# Reading a nanobody interface on an Rhs protein

Our starting design is a 122-residue nanobody, and the prediction finds no settled way to seat it on its target, the bacterial type IV secretion protein Rhs.

The target: MKRLFTLLLIALLSASSAYAQRMYDGSGRQVGRVDGERYYDGSGHQIGRVDGSTIYDGSGRQLGRIDGQRVYNSSGSQIGRIDGERLYSGSGYQMGRIDGERIYDGSGRQIGRADGLRRMQMIVYFYFFM

The starting nanobody: QVQLQESGGGSVQAGGSLTLSCAASGYILRFYTVGWFRQAPGKENEGVAAITFDGDTITYADSVKGRFTISRDNAKDTVYLRMNSLKPEDTAIYYCASKFGLSLRFSRFRYWGQGTQVTVSS

This is the structural model for those sequences.
């Protein structure tokens, strides 16, 4: 009785985790997922994580940080800026746009879709893990 | 369909020069960070050069610094690798690759070309 309940609980948690927050490319193929603060590729390997405002790669090296509406690399140089739905480079070119669950490049072509991600998670994904 | 296409490969004597080109179909390349990679026979794939989509930041592998130049021409939506002072050790298949994001690390490139052969004879 207790073992069966435990196995059911583990299966439910695993199933819930397996399809919660997922990223897809423009063709609809799953290319990653998010679990808590950790980002994974389509093969399930960790490709990074967020700790506060700082973004790290899968090896634990700092990739950058997001401070307000500004995005910085590991050297402290501004590499991006967020303005509403629009995502800019450090030099002011529009790199892309996030509209609902859909992710577009600067020409308006859909390059991805995210299911269940918060907006900040989508922005982190856009700048650091796409 | 998103596709990258390299051109400009070929054979040259040591000390010579070649220019490789990278263009995309199905998307506008100037909105992407672009890198050049190479794989010599019996060696691992290695990053050679990368340029951010806005052209502000460039990186080179140590083995090619001072000899290779990456550049972009936004009017033609094309990225170039000019290779000077070529050595037999530069013989490899050269790949163009692109990614979103602003890291110049030679990781996480998603879209890849088919490759172009560069052969440098002594």
């Amino acid at each position: 009785m207790k073992r069966l309940f435990t196995l059911l609980l583990i299966a439910l948690l695993s199933a819930s985790s397996a399809y919660a927050q997922r990223m897809y490319d423009g063709s609809g193929r799953q290319v990653g997922r998010v679990d808590g603060e950790r980002y994974y590729d389509g093969s399930g390997h960790q490709i990074g994580r967020v700790d506060g405002s700082t973004i790290y790669d899968g090896s634990g090296r700092q990739l950058g940080r997001i401070d307000g509406q500004r995005v910085y690399n590991s050297s402290g140089s501004q590499i991006g800026r967020i303005d509403g739905e629009r995502l800019y480079s450090g030099s002011g070119y529009q790199m892309g746009r996030i509209d609902g669950e859909r992710i577009y490049d600067g020409s308006g072509r859909q390059i991805g879709r995210a299911d269940g991600l918060r907006r900040m998670q989508m922005i982190v994904y856009f700048y650091f893990f796409m | 369909q998103v596709q990258l296409q390299e051109s400009g490969g070929g054979s040259v004597q040591a000390g010579g020069s070649l220019t490789l080109s990278c263009a995309a179909s199905g998307y506008i390349l100037r909105f992407y960070t672009v890198g050049w990679f190479r794989q010599a026979p019996g060696k691992e794939n290695e990053g050679v050069a990368a340029i951010t989509f806005d052209g502000d930041t460039i990186t080179y592998a140590d083995s090619v610094k001072g000899r290779f130049t990456i550049s972009r021409d936004n009017a033609k939506d094309t990225v170039y690798l000019r290779m000077n002072s070529l050595k037999p050790e530069d013989t490899a298949i050269y790949y163009c690759a692109s990614k979103f994001g602003l890291s110049l690390r030679f990781s996480r490139f998603r879209y890849w070309g088919q490759g172009t052969q560069v052969t440098v004879s002594s």

Every structure and outcome here is computed, and no binding has been measured. Residues are numbered sequentially along each chain, not by an antibody scheme. All mutations are in the nanobody, and each mutant is built from and compared with the best design so far, the reference.

## 1. I28T and F100P

Without a settled pose, we can assign no partners to I28 in CDR1 or F100 in CDR3. How does a mutant with I28T and F100P stack up against the start on predicted binding?

It falls behind. It has no reliable pose either, so contacts cannot tell us why, and the start remains the reference.

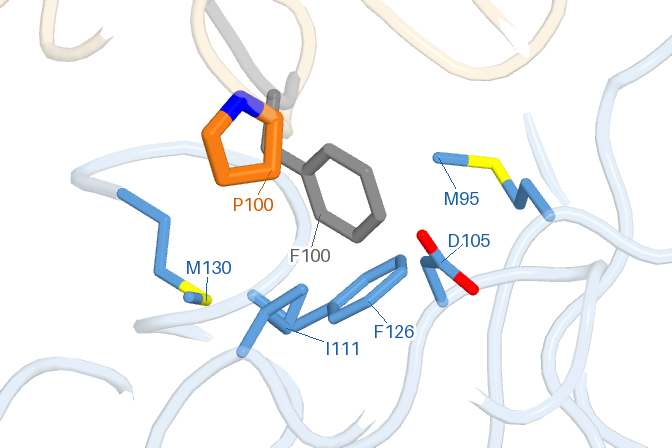
F100P near target M95, D105, I111, F126 and M130, with the old side chain gray, the new one orange and the target's residues blue. Here and below, any dashes link polar atoms that lie close in one sampled model; the text follows the consensus of the predictions, so the two can differ.

## 2. I28T and F106Q

If we pair I28T with F106Q, at another CDR3 position with no assignable partners, does predicted binding go down?

No, it goes up, and this mutant becomes the reference. A pose emerges in which T28 grazes target S107 and Q106 has no consistent partner. Such sparse contacts do not explain the gain, and neither mutation can claim it alone.

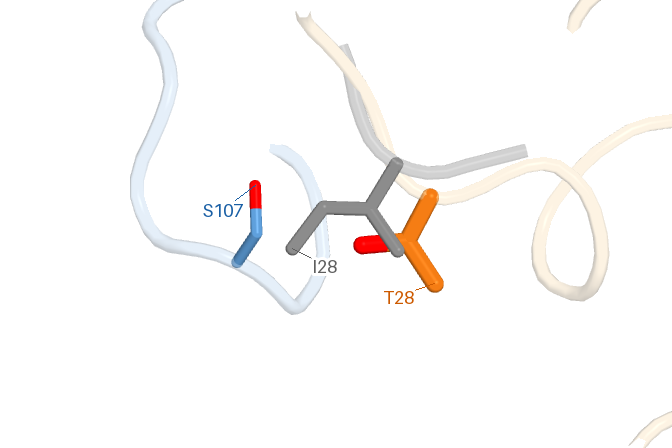
I28T beside target S107.

## 3. F100K and L102K

In CDR3, F100 rests against target M95, I111, F126 and M130, and L102 against target I79 and F128. Do F100K and L102K together make a weaker binder?

Yes, a far weaker one in the prediction, with no dependable pose. Two charges probably suit this hydrophobic surface poorly, though we cannot divide the blame. We keep the reference.

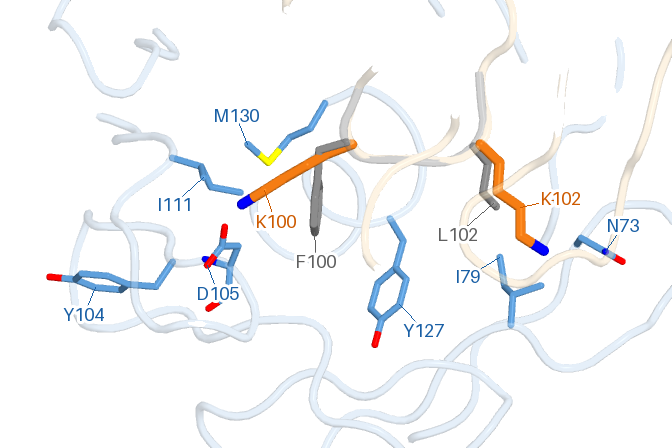
F100K and L102K overlaid on the reference pose, among target N73, I79, Y104, D105, I111, Y127 and M130.

## 4. G26S

G26 in CDR1 only brushes target R109. How does G26S affect the computed favourability of binding?

It goes down, and the pose becomes uncertain, so glycine stays. So faint a contact explains little; perhaps the loop needs a backbone shape that glycine adopts more easily.

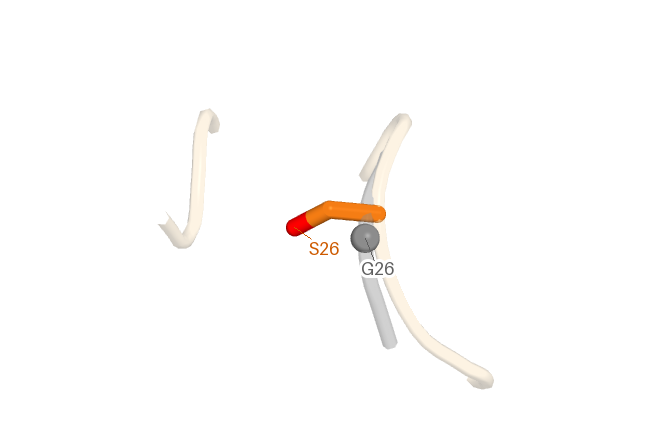
G26S overlaid on the reference pose, with no target residue near enough to draw.

## 5. G101R

G101 in CDR3 lies just within reach of target F126, Y127 and M130. Where does G101R stand against the reference on predicted binding?

Far behind, and it is dropped. The nanobody no longer finds a clear seat, plausibly because a long arginine cannot fit where the loop passes the target's helix.

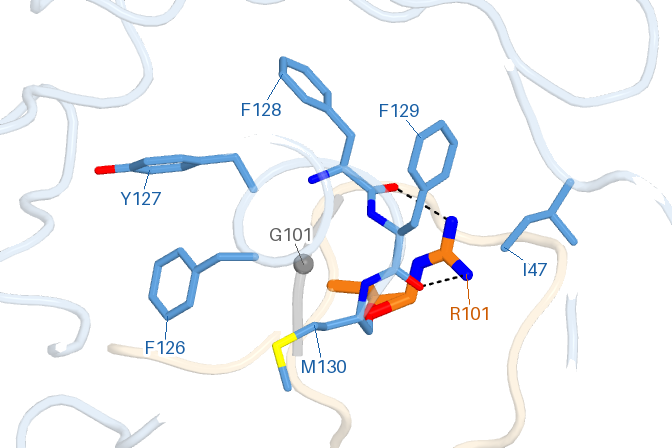
G101R with target I47, F126, Y127, F128, F129 and M130.

## 6. Y32W and F53H

Y32 in CDR1 hydrogen-bonds to target D105 and R109, while F53 in CDR2 leans on target M95. If we introduce Y32W and F53H, does modelled binding fall?

Yes, steeply, and no trustworthy pose remains. Tryptophan lacks tyrosine's hydroxyl, and histidine is a more polar partner for methionine, so either or both could be responsible. Neither is kept.

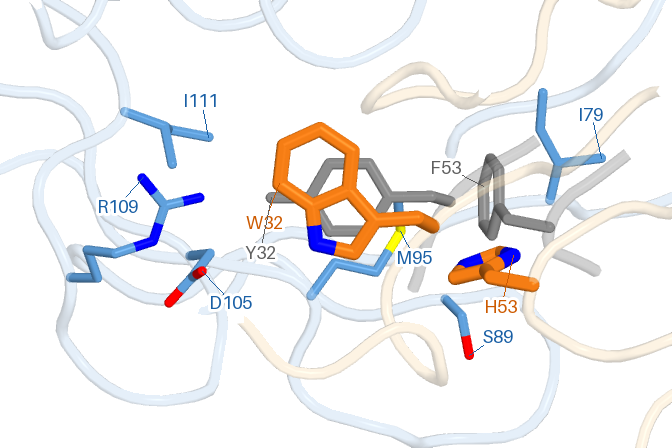
F53H and Y32W with target I79, S89, M95, D105, R109 and I111.

## 7. Y27D

Y27 in CDR1 makes glancing contact with target R109. Would you expect Y27D to weaken binding?

It is predicted to weaken it greatly, leaving the pose unresolved, so Y27 stays. A negative charge near arginine does not guarantee a salt bridge, and nearby target D105 may repel it.

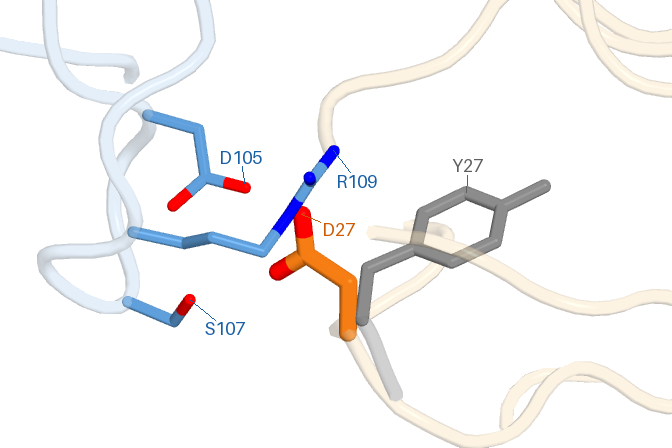
Y27D overlaid on the reference pose, near target D105, S107 and R109.

## 8. F53W and Y111Q

F53 lies against target M95, and Y111 in CDR3 hydrogen-bonds to target R109. What do F53W and Y111Q do to the computed favourability of binding?

It rises sharply, and both enter the reference. W53 keeps target M95 and also reaches F126 and Y127, while Q111 has no lasting contact. In CDR1, Y27 now settles on target R109 and F31 on target S107. The larger ring plausibly covers more hydrophobic surface, but Y111Q may contribute too.

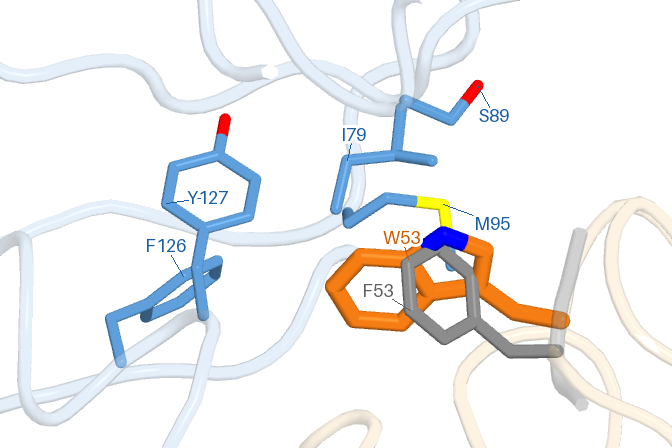
F53W with target I79, S89, M95, F126 and Y127.

## 9. F100Y

F100 now touches target M95, D105, I111, F126 and M130. How does F100Y, which adds only a hydroxyl, compare with the reference on predicted binding?

It trails far behind and is set aside. Y100 keeps target D105, I111 and M130 but loses M95 and F126, although the nanobody's V2 picks up target R109. Accommodating the hydroxyl may push the ring off part of its hydrophobic bed.

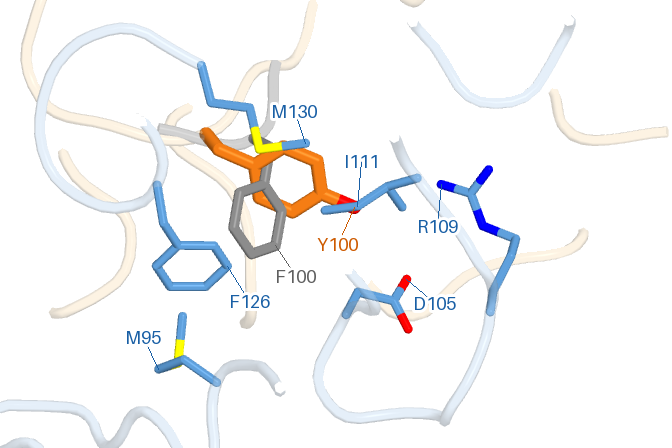
F100Y with target M95, D105, R109, I111, F126 and M130.

## 10. F100R

Take the same F100, between target D105 and those hydrophobic side chains. If we introduce F100R, does predicted binding drop?

No, it improves, giving a new reference. R100 lies along target I111, F126 and M130, hydrogen-bonds to the F126 backbone, and pairs its own backbone with that of M130. W53 adds target I79 and a bond to the Y127 backbone, and V2 meets target R109. In exchange, R30 loses its packing with target Y93, and F31 with target G106 and S107.

Arginine's flexible stem probably preserves packing while its tip finds a polar partner, which rigid tyrosine may not manage. The earlier lysine came with L102K, so it never showed that charge here is harmful.

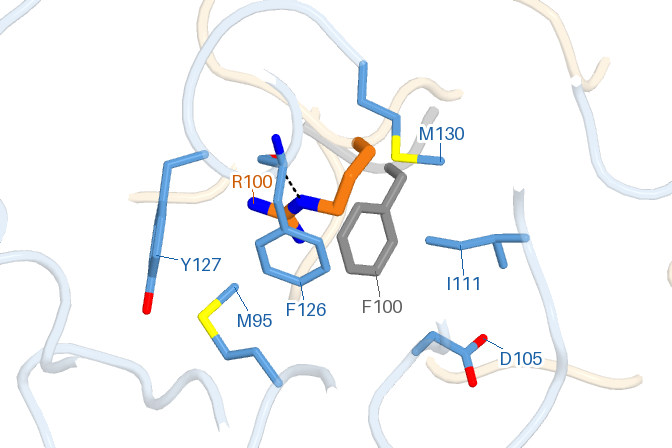
F100R with target M95, D105, I111, F126, Y127 and M130.

## 11. W53L

W53 contacts target I79, M95 and Y127 and hydrogen-bonds to the Y127 backbone. Is the W53L mutant a weaker binder?

Yes, it is predicted to be much weaker, without a definite pose, and we keep W53. Hydrophobicity alone seems insufficient: leucine has neither the indole's breadth nor its hydrogen-bond donor.

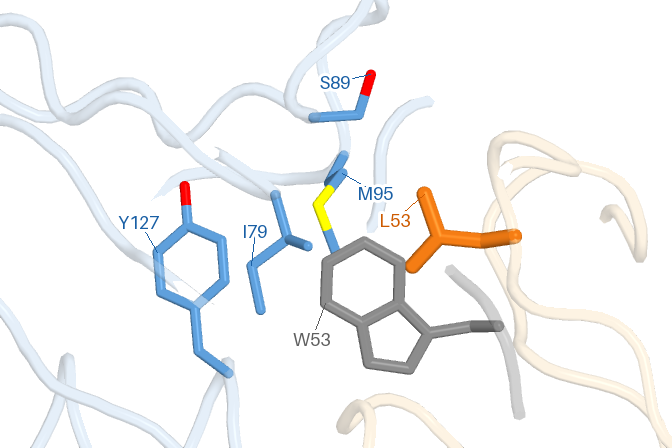
W53L with target I79, S89, M95 and Y127.

## 12. Y32W

Y32 still hydrogen-bonds to target D105 and R109. How does the computed favourability of binding respond to Y32W alone?

It falls a long way, so Y32 stays. W32 merely skims target D105, R109 and I111. R100 trades target I111 for M95, and the bonds from R100 and W53 to the backbones of target F126 and Y127 disappear. The bulkier ring apparently both forfeits tyrosine's bonds and disturbs its neighbours.

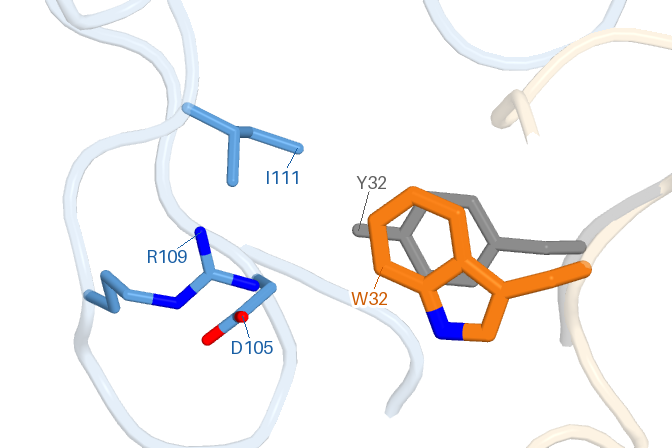
Y32W with target D105, R109 and I111.

## 13. L102Y

L102 sits on target I79 and F128, and its backbone bonds to those of target Y127 and F128. How does L102Y measure up to the reference on predicted binding?

It comes out ahead and is carried forward. Y102 keeps those contacts and adds packing and a hydrogen bond with target N73, a likely source of the gain. Elsewhere, R30 gains a backbone hydrogen bond with target Y93, and F31 meets target D105 and G106, while V2 leaves target R109 and W53 leaves target Y127.

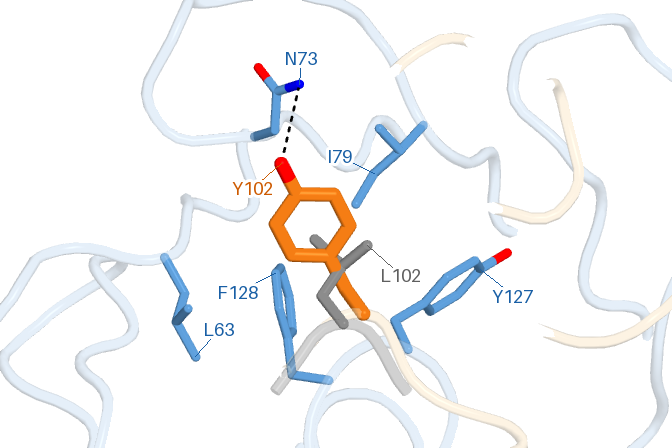
L102Y with target L63, N73, I79, Y127 and F128.

## 14. D56W and Y102A

D56 in CDR2 and Y102 both hydrogen-bond to target N73, and the Y102 ring covers target N73, I79 and F128. If we make D56W and Y102A, does modelled binding go down?

Yes, by a wide margin, and the reference stands. W56 touches target N73 and S75, while A102 retains only its backbone bonds. W53 regains target Y127 and S103 meets target F129, but the bonds from W53 to target Y93 and from D54 to target S91 are lost. Removing the ring and both bonds to N73 probably outweighs the new packing, though the two mutations cannot be separated.

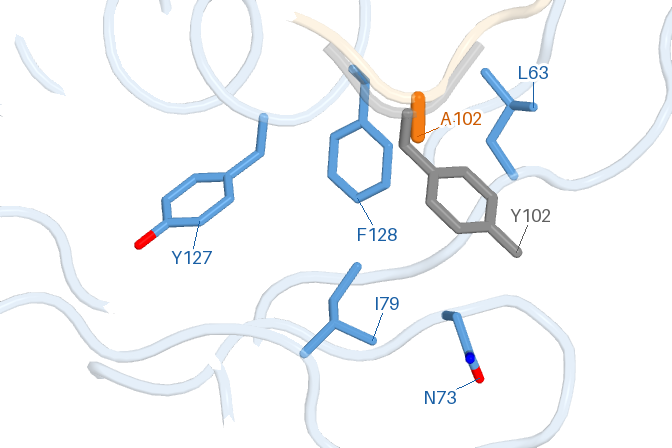
Y102A with target L63, N73, I79, Y127 and F128.

## 15. S107N

The nanobody's own S107, in CDR3, scarcely reaches target D41. Might S107N make a weaker binder?

Yes, the prediction is weaker, so serine stays. N107 rests on target F129 and bonds to its backbone, while W53 gains target Y127 and S103 gains target L63. However, W53 loses its hydrogen bonds with target I79 and Y93 and its packing on S89, and the nanobody's R105 approaches the like-charged target R61. These costs may exceed the local gain.

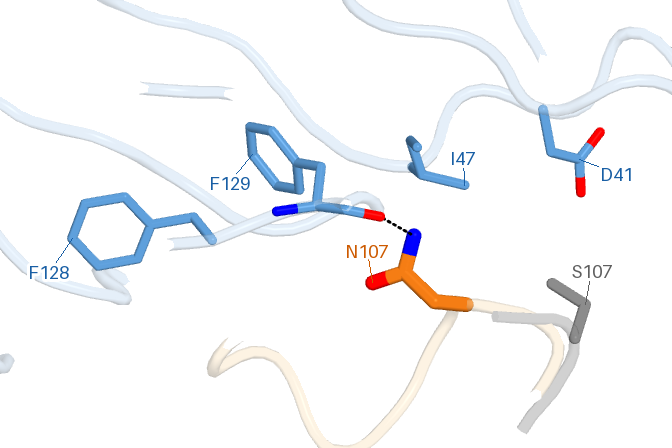
S107N with target D41, I47, F128 and F129.

## What this target wants

The best design is mutant 13, carrying I28T, F53W, F100R, L102Y, F106Q and Y111Q. It is predicted to bind far better than the start, with a confidently modelled interface.

Its sequence: QVQLQESGGGSVQAGGSLTLSCAASGYTLRFYTVGWFRQAPGKENEGVAAITWDGDTITYADSVKGRFTISRDNAKDTVYLRMNSLKPEDTAIYYCASKRGYSLRQSRFRQWGQGTQVTVSS

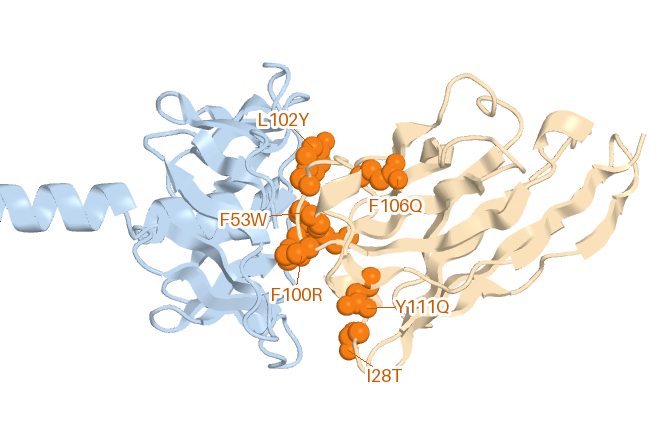
The whole final complex, with the target pale blue, the nanobody pale orange and the side chains that differ from the start as orange spheres.

The predictions favor a CDR3 whose backbone, from positions 100 to 103, hydrogen-bonds to target Y127, F128 and M130. Along it they prefer side chains that both pack and hydrogen-bond, arginine at 100 and tyrosine at 102, with a small glycine between them.

In CDR2 they favor a broad tryptophan at 53 over target I79 and M95, while polar D54, D56 and T57 bond to a patch formed by target S89, S91 and N73. In CDR1 they favor glycine at 26, tyrosine at 27 against target R109, and tyrosine at 32 bonding to target D105 and R109.

They count against arginine at 101, tryptophan at 32, aspartate at 27, leucine at 53, tyrosine at 100 and paired lysines at 100 and 102. They also disfavor new contacts that come at the expense of established hydrogen bonds.